User: Which surface does this nanobody cover on its target, a transposase IS30-like HTH domain-containing protein from Bacillota?

Target: MRRYKYITFQDRRTLAAAYERGERAADIAERLGVTVATVYRELKRGESTDGSGNVILDRNQRPAYSPVIAQQTVQASFKRRGRTTAESNAGA

Starting nanobody: QVQLQESGGGLVQAGGSLRLSCVASGRTSSIAASVWFRQAPGKERKFVAAIMGGSTEYAESVKGRFTISRDNAKNTVHLQMNSLKPEDTAVYYCHSVLYNSDDDYWGKGTQVTVSS

Here is the predicted structure of the unmutated complex.
Amino acid sequence: MRRYKYITFQDRRTLAAAYERGERAADIAERLGVTVATVYRELKRGESTDGSGNVILDRNQRPAYSPVIAQQTVQASFKRRGRTTAESNAGA
Amino acid sequence: QVQLQESGGGLVQAGGSLRLSCVASGRTSSIAASVWFRQAPGKERKFVAAIMGGSTEYAESVKGRFTISRDNAKNTVHLQMNSLKPEDTAVYYCHSVLYNSDDDYWGKGTQVTVSS
């Protein structure tokens, strides 16, 4: 039975280490108790690009994953959704 | 919104081949990855194959027999299924993973039936 699990920063570090070792996204999903879709979503959130806009690859020739970038991406999304209420009140 | 339409399923004898297609429309620029799942009656959906950028991944049970590919110009993902076995019988679902949302998009599914 699959179980929804909130991704913590420690989960992102676990994902990053396994991914860097070359583990498959499906195996990482099983290890973390999340869906494969969740892993691919996290991988995309942690992507970065070089100065020419090309996706930075890791030594396994896959898009490199940064748990810090992924955390920042998620936090920026929450700030956008919550910003209308909290920051409007604070800034006014 | 993203809409997905699967096609290419059908009845085929063991050892045969089928090519599934999944056409995406709508806000397709948000798609981070495309994933095929399959579901046999009374069983959970199981991962089959995924493509993200140029990277592909396969379930162990289909590795070497199935190939996923993407045609970005047509927003279409294909699953080439070779050396089909009766245990491959299932409804195959195309699934789009969005990078900016937890919402996922699914097609209606296409039936694949492999007879002995």

Advisor: A mostly helical, positively charged patch: target Y40, flanked by small nonpolar residues and by R24, R41, K44 and R45. All structures and outcomes here are computed predictions, not measurements. Numbering is sequential along each chain, not an antibody scheme.

User: The starting nanobody is our baseline. Its CDR3 residues V97, L98 and D102 respectively touch target A37 and R41, graze R41, and salt-bridge R45. Is V97->D, L98->F, D102->L an upgrade or a downgrade?

Advisor: A large predicted downgrade. No reliable pose emerges, and the substitutions' effects cannot be separated.

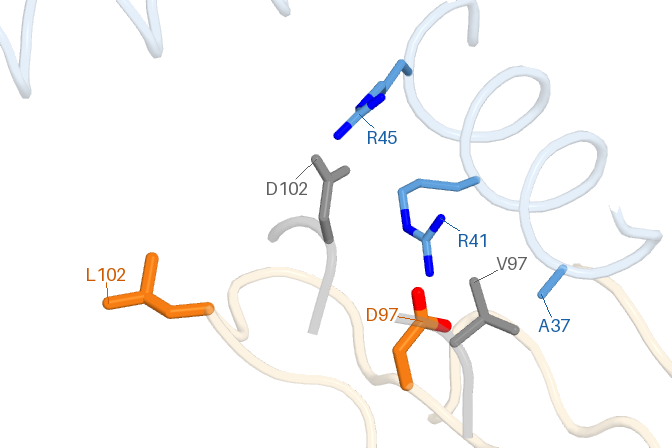
V97->D and D102->L are overlaid on the baseline pose near target A37, R41 and R45, with old side chains gray, new ones orange and target residues blue. Each close-up shows one of several predicted models, with close polar atoms joined by dashes; the description keeps to bonds found in a majority of the models.

User: Binder Y99 rests against target K44, and binder D104 pairs with target R41. What happens with Y99->R plus D104->S?

Advisor: Predicted binding falls sharply, leaving the placement uncertain. Losing the salt bridge may contribute.

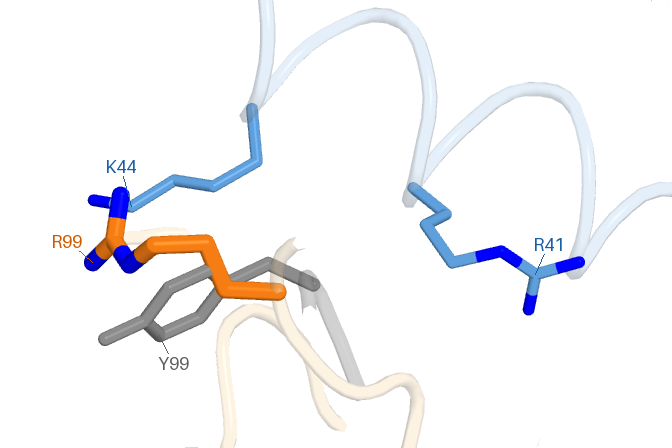
Y99->R is shown with target R41 and K44.

User: In CDR1, A32 touches target K44. How would you classify the effect of A32->G?

Advisor: Predicted binding is greatly decreased, with no dependable pose. Glycine removes a methyl contact and may loosen the loop.

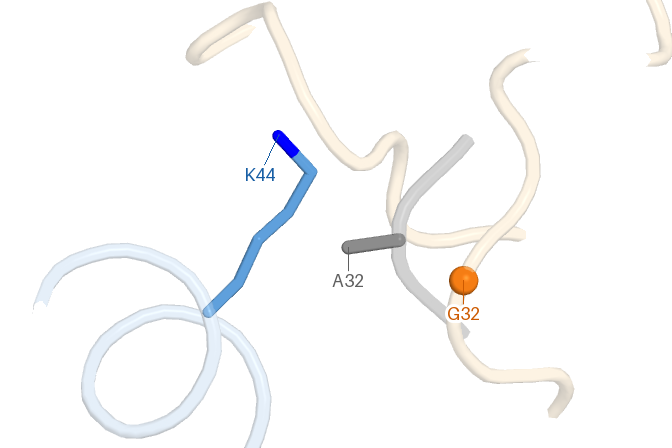
A32->G is shown with target K44.

User: Claim: D102->I, replacing the partner of target R45, beats the baseline. Agree or disagree?

Advisor: Disagree; it is predicted to bind far worse and finds no clear placement. A hydrocarbon probably suits this basic neighborhood poorly.

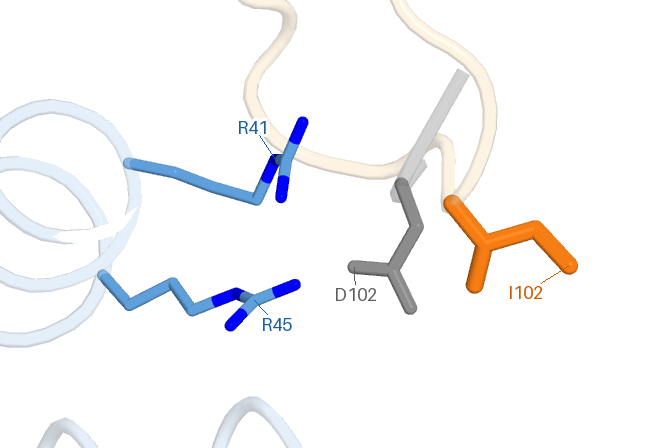
D102->I appears beside target R41 and R45.

User: Is binding diminished when that salt-bridging residue instead undergoes D102->T?

Advisor: Yes, greatly, in the prediction. The pose is unresolved, suggesting a hydroxyl cannot replace the carboxylate.

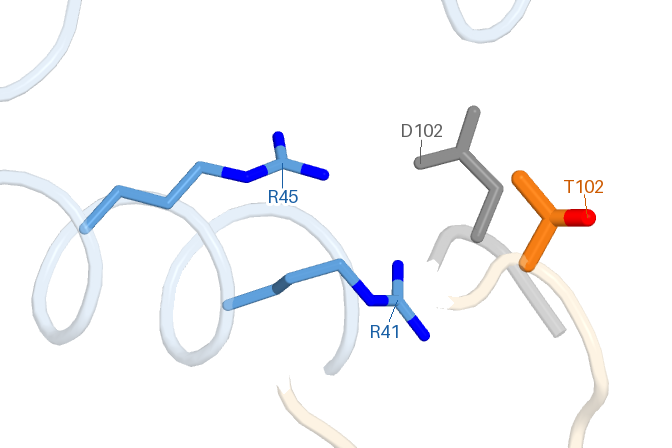
D102->T appears beside target R41 and R45.

User: In CDR2, Y58 grazes target R24. Is Y58->V together with D102->I an upgrade or a downgrade?

Advisor: A large predicted downgrade, without a trustworthy pose. D102->I does that alone, so this candidate says little about valine.

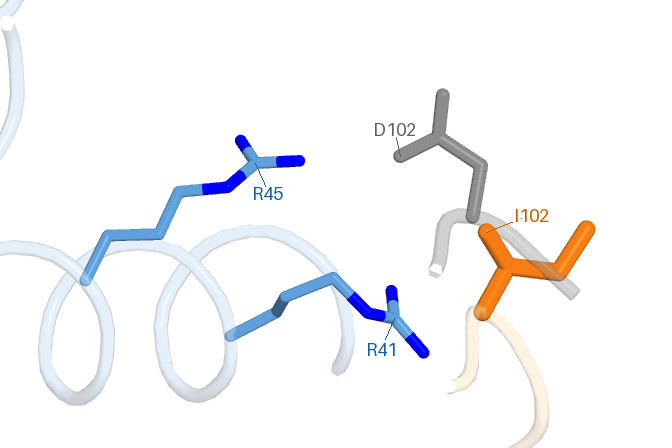
This candidate's D102->I appears with target R41 and R45.

User: H95, in CDR3, only brushes target A37. What happens with H95->M?

Advisor: Predicted binding stays about level, so the baseline stands. Methionine packs against target A37, binder V35 meets target Y40, and binder E57 pairs with target R62. Binder E60 loses its bridge to target R24, perhaps offsetting those gains.

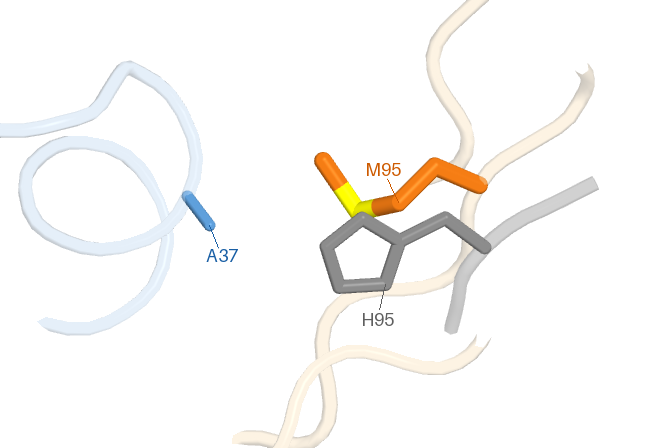
H95->M is shown with target A37.

User: Classify D102->S, which puts a small polar residue in place of the partner of target R45.

Advisor: Greatly decreased predicted binding, with no settled pose. Serine fares like threonine and isoleucine, pointing to the missing charge.

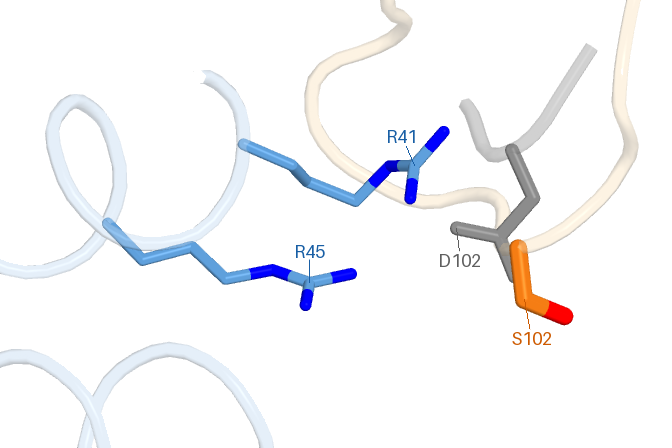
D102->S appears beside target R41 and R45.

User: Binder V97 touches target A37 and R41, and binder Y99 touches target K44. Claim: V97->N with Y99->R beats the baseline.

Advisor: Agree; it is predicted to bind far better and becomes the baseline. Binder N97 hydrogen-bonds to target Y40's backbone and lies against K44, while binder R99 salt-bridges target E47. Binder V35, F37 and S55 gain contacts with target Y40, A37 and R62 respectively, though binder M52 leaves target K44. The new polar pairings plausibly seat the nanobody better, but neither substitution earns credit alone.

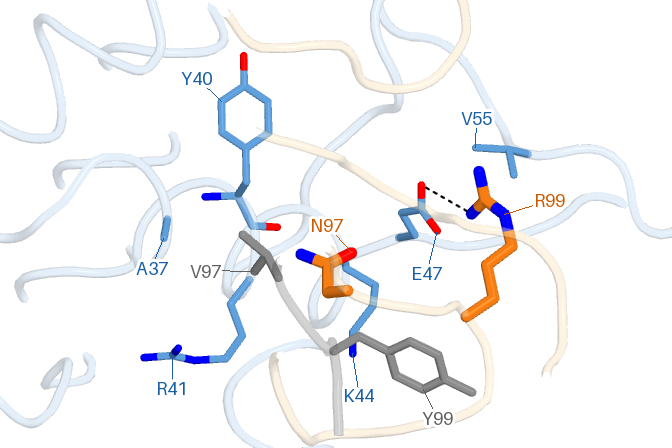
V97->N and Y99->R are shown with target A37, Y40, R41, K44 and E47.

User: Now binder A59, in CDR2, grazes target R24, while binder H95 touches target A37 and binder L98's backbone hydrogen-bonds to target K44. Does A59->W, H95->V, L98->D diminish binding?

Advisor: Yes, predicted binding is severely diminished. Without a credible pose, contacts cannot explain why.

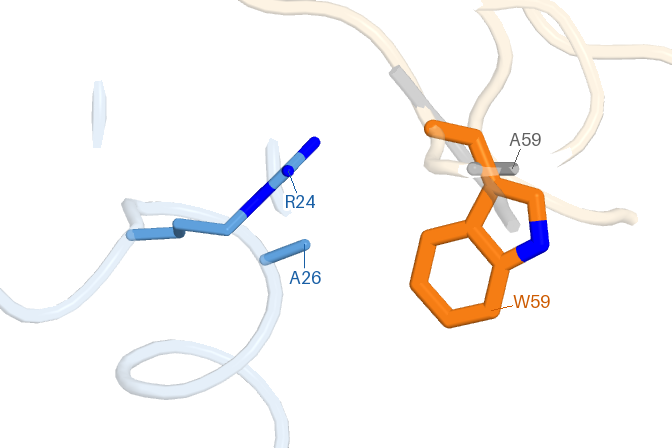
A59->W is shown with target R24 and A26.

User: In CDR2, A50 touches target Y40 and S55 touches target R62. Binder E57 salt-bridges target R24 and hydrogen-bonds to Y40 and the backbone of A25 and A26. Is A50->M, S55->D, E57->Y an upgrade or a downgrade?

Advisor: A large predicted downgrade, with uncertain docking. Dismantling the glutamate's network or crowding target Y40 could be responsible.

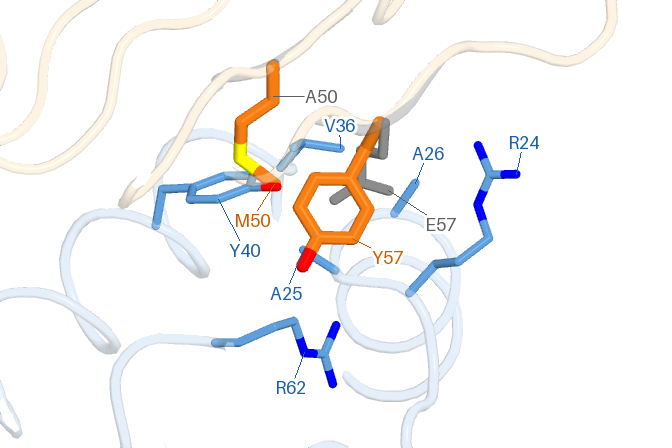
E57->Y and A50->M are overlaid on the baseline pose near target R24, A25, A26 and Y40.

User: Binder R99 pairs with target E47, and binder D102 now hydrogen-bonds to target S77. What happens with R99->Q plus D102->L?

Advisor: Binding is expected to drop steeply, and no convincing complex forms. Removing both charges probably undermines CDR3's polar contacts.

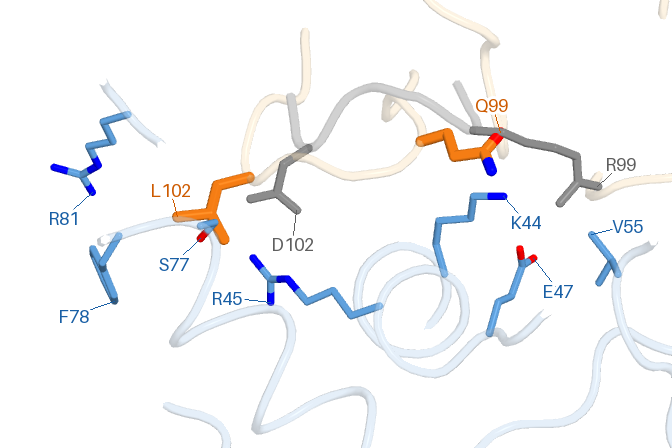
R99->Q and D102->L appear with target K44, R45, E47, S77 and R81.

User: Classify D102->I on this baseline, where the aspartate bonds to target S77.

Advisor: Predicted binding is again greatly decreased, with no reliable placement. Isoleucine's side chain can neither hydrogen-bond nor complement nearby positive charges, a likely cause.

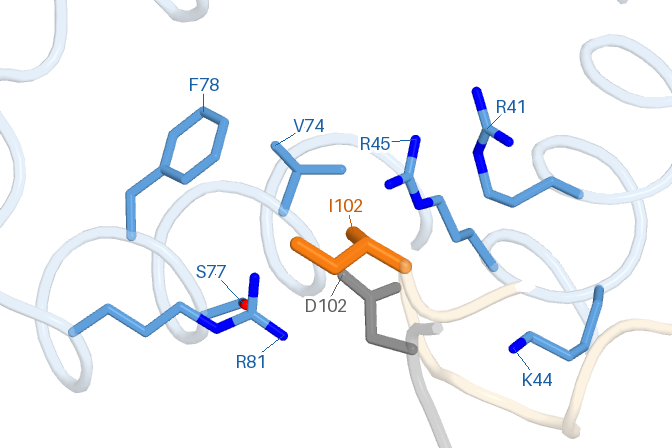
D102->I is overlaid on the baseline pose near target K44, R45, S77 and R81.

User: Binder D104 lies against target R41 and salt-bridges it. Claim: D104->S makes a better binder.

Advisor: Disagree; modelled binding is far worse and the pose is undetermined. This isolated substitution suggests the bridge matters, which may also explain the earlier result with Y99->R plus D104->S.

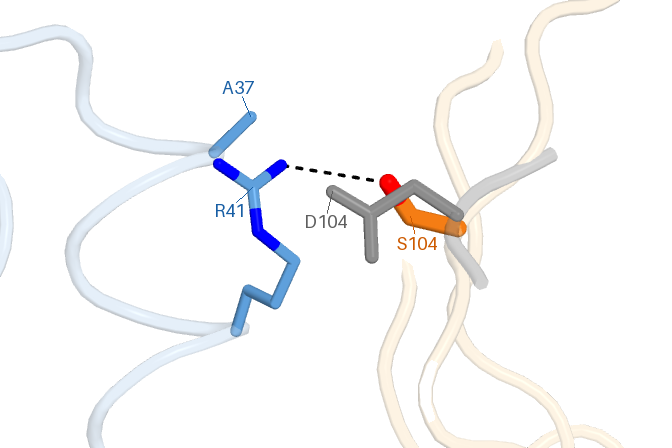
D104->S is shown with target A37 and R41.

User: Binder N97 contacts target K44 and Y40's backbone, while binder D102 bonds to target S77. Is binding diminished by N97->D with D102->I?

Advisor: Yes, heavily, as computed, with no clear pose. D102->I suffices for that, so the effect of N97->D remains unknown.

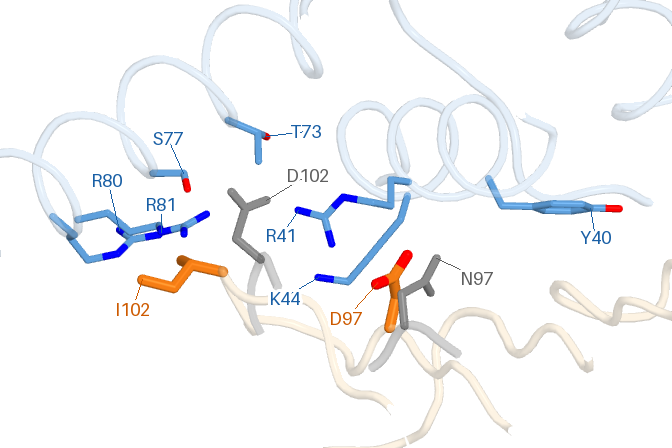
N97->D and D102->I appear with target Y40, K44, S77 and R81.

User: The backbones of binder Y58 and L98 hydrogen-bond to target R24 and K44 respectively, and binder D102 bonds to target S77. Is Y58->W, L98->Y, D102->Q an upgrade or a downgrade?

Advisor: A predicted downgrade, though a milder one. Tryptophan keeps the backbone bond, tyrosine merely brushes target R41, and glutamine hydrogen-bonds to target R45. Binder D104 loses its packing against target R41. The missing charge and lost bond to target K44 may both contribute.

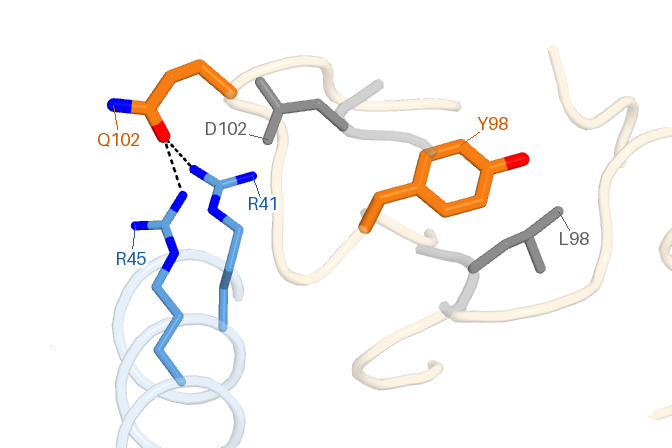
D102->Q and L98->Y appear near target R41 and R45, with the old binder overlaid on the new pose.

User: Binder S55 touches target R62. What happens with S55->Y?

Advisor: Predicted binding goes up, and this candidate becomes the baseline. Tyrosine still meets target R62, and binder M52 regains target K44. The ring probably offers the arginine a broader packing surface.

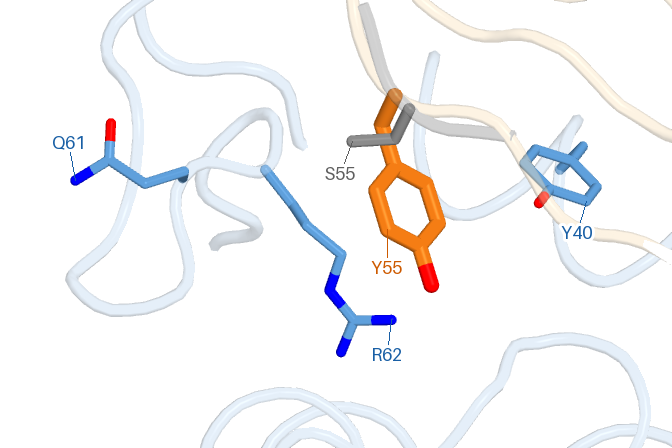
S55->Y is shown with target Y40, Q61 and R62.

User: Binder Y55 rests on target R62, and the backbones of L98 and S101 in CDR3 bond to target K44. Classify Y55->M, L98->F, S101->A.

Advisor: Predicted binding is increased, making this the baseline. Methionine reaches target Y40, R62 and P63, and both backbone bonds persist. Binder D102 adds a bridge to target K44 and packs against S77. Binder E57 loses its bond to target A26, and binder D104 its packing against target R41. Methionine's flexible reach may help, but no substitution is isolated.

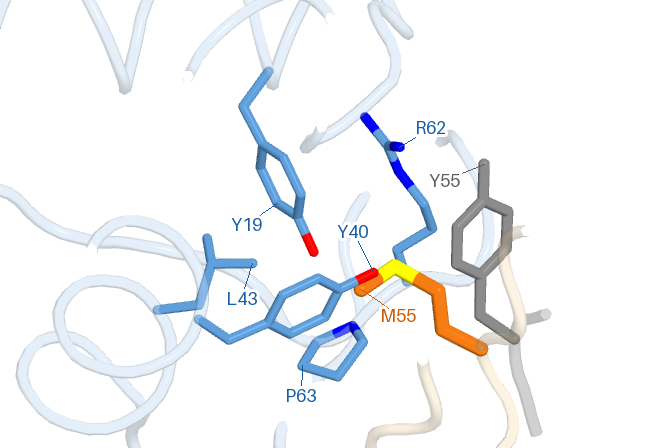
Y55->M is shown with target Y19, Y40, L43, R62 and P63.

User: Which design is best overall?

Advisor: The one carrying S55->M, V97->N, L98->F, Y99->R and S101->A. It has a confidently modelled interface and is predicted to bind far better than the start.

Final nanobody: QVQLQESGGGLVQAGGSLRLSCVASGRTSSIAASVWFRQAPGKERKFVAAIMGGMTEYAESVKGRFTISRDNAKNTVHLQMNSLKPEDTAVYYCHSNFRNADDDYWGKGTQVTVSS

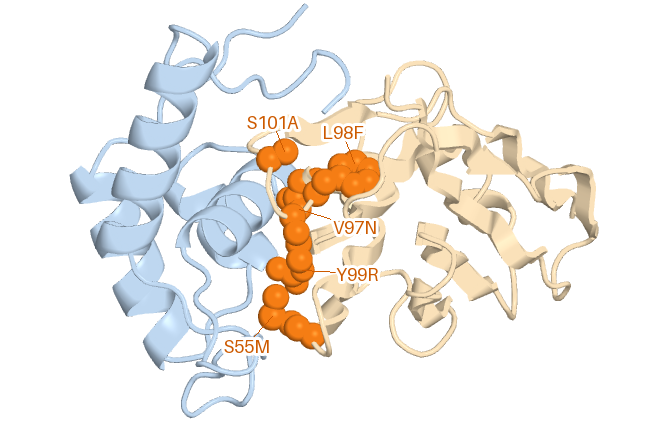
The final complex shows the target in pale blue and the binder in pale orange, with side chains that differ from the start as orange spheres.

User: What does this target want from a binder?

Advisor: The predictions favor a CDR3 that complements its charges. Binder D102 bridges target K44, R45 and R81 and bonds to S77, while binder D104 pairs with target R41. Binder N97 and R99, favored together, reach target Y40's backbone and E47.

Around target Y40, they favor nonpolar packing from binder A33, V35, A50 and M52, with tyrosine or methionine at binder position 55 against target R62. Framework F37 and F47 cover target V36, and binder E57 hydrogen-bonds to target Y40 and A25, though none of these three is tested alone. Binder positions 98 and 101 bond through their backbones and accept phenylalanine and alanine.

Above all, the predictions argue against glycine at binder position 32 and against neutral replacements for the aspartates at 102 and 104.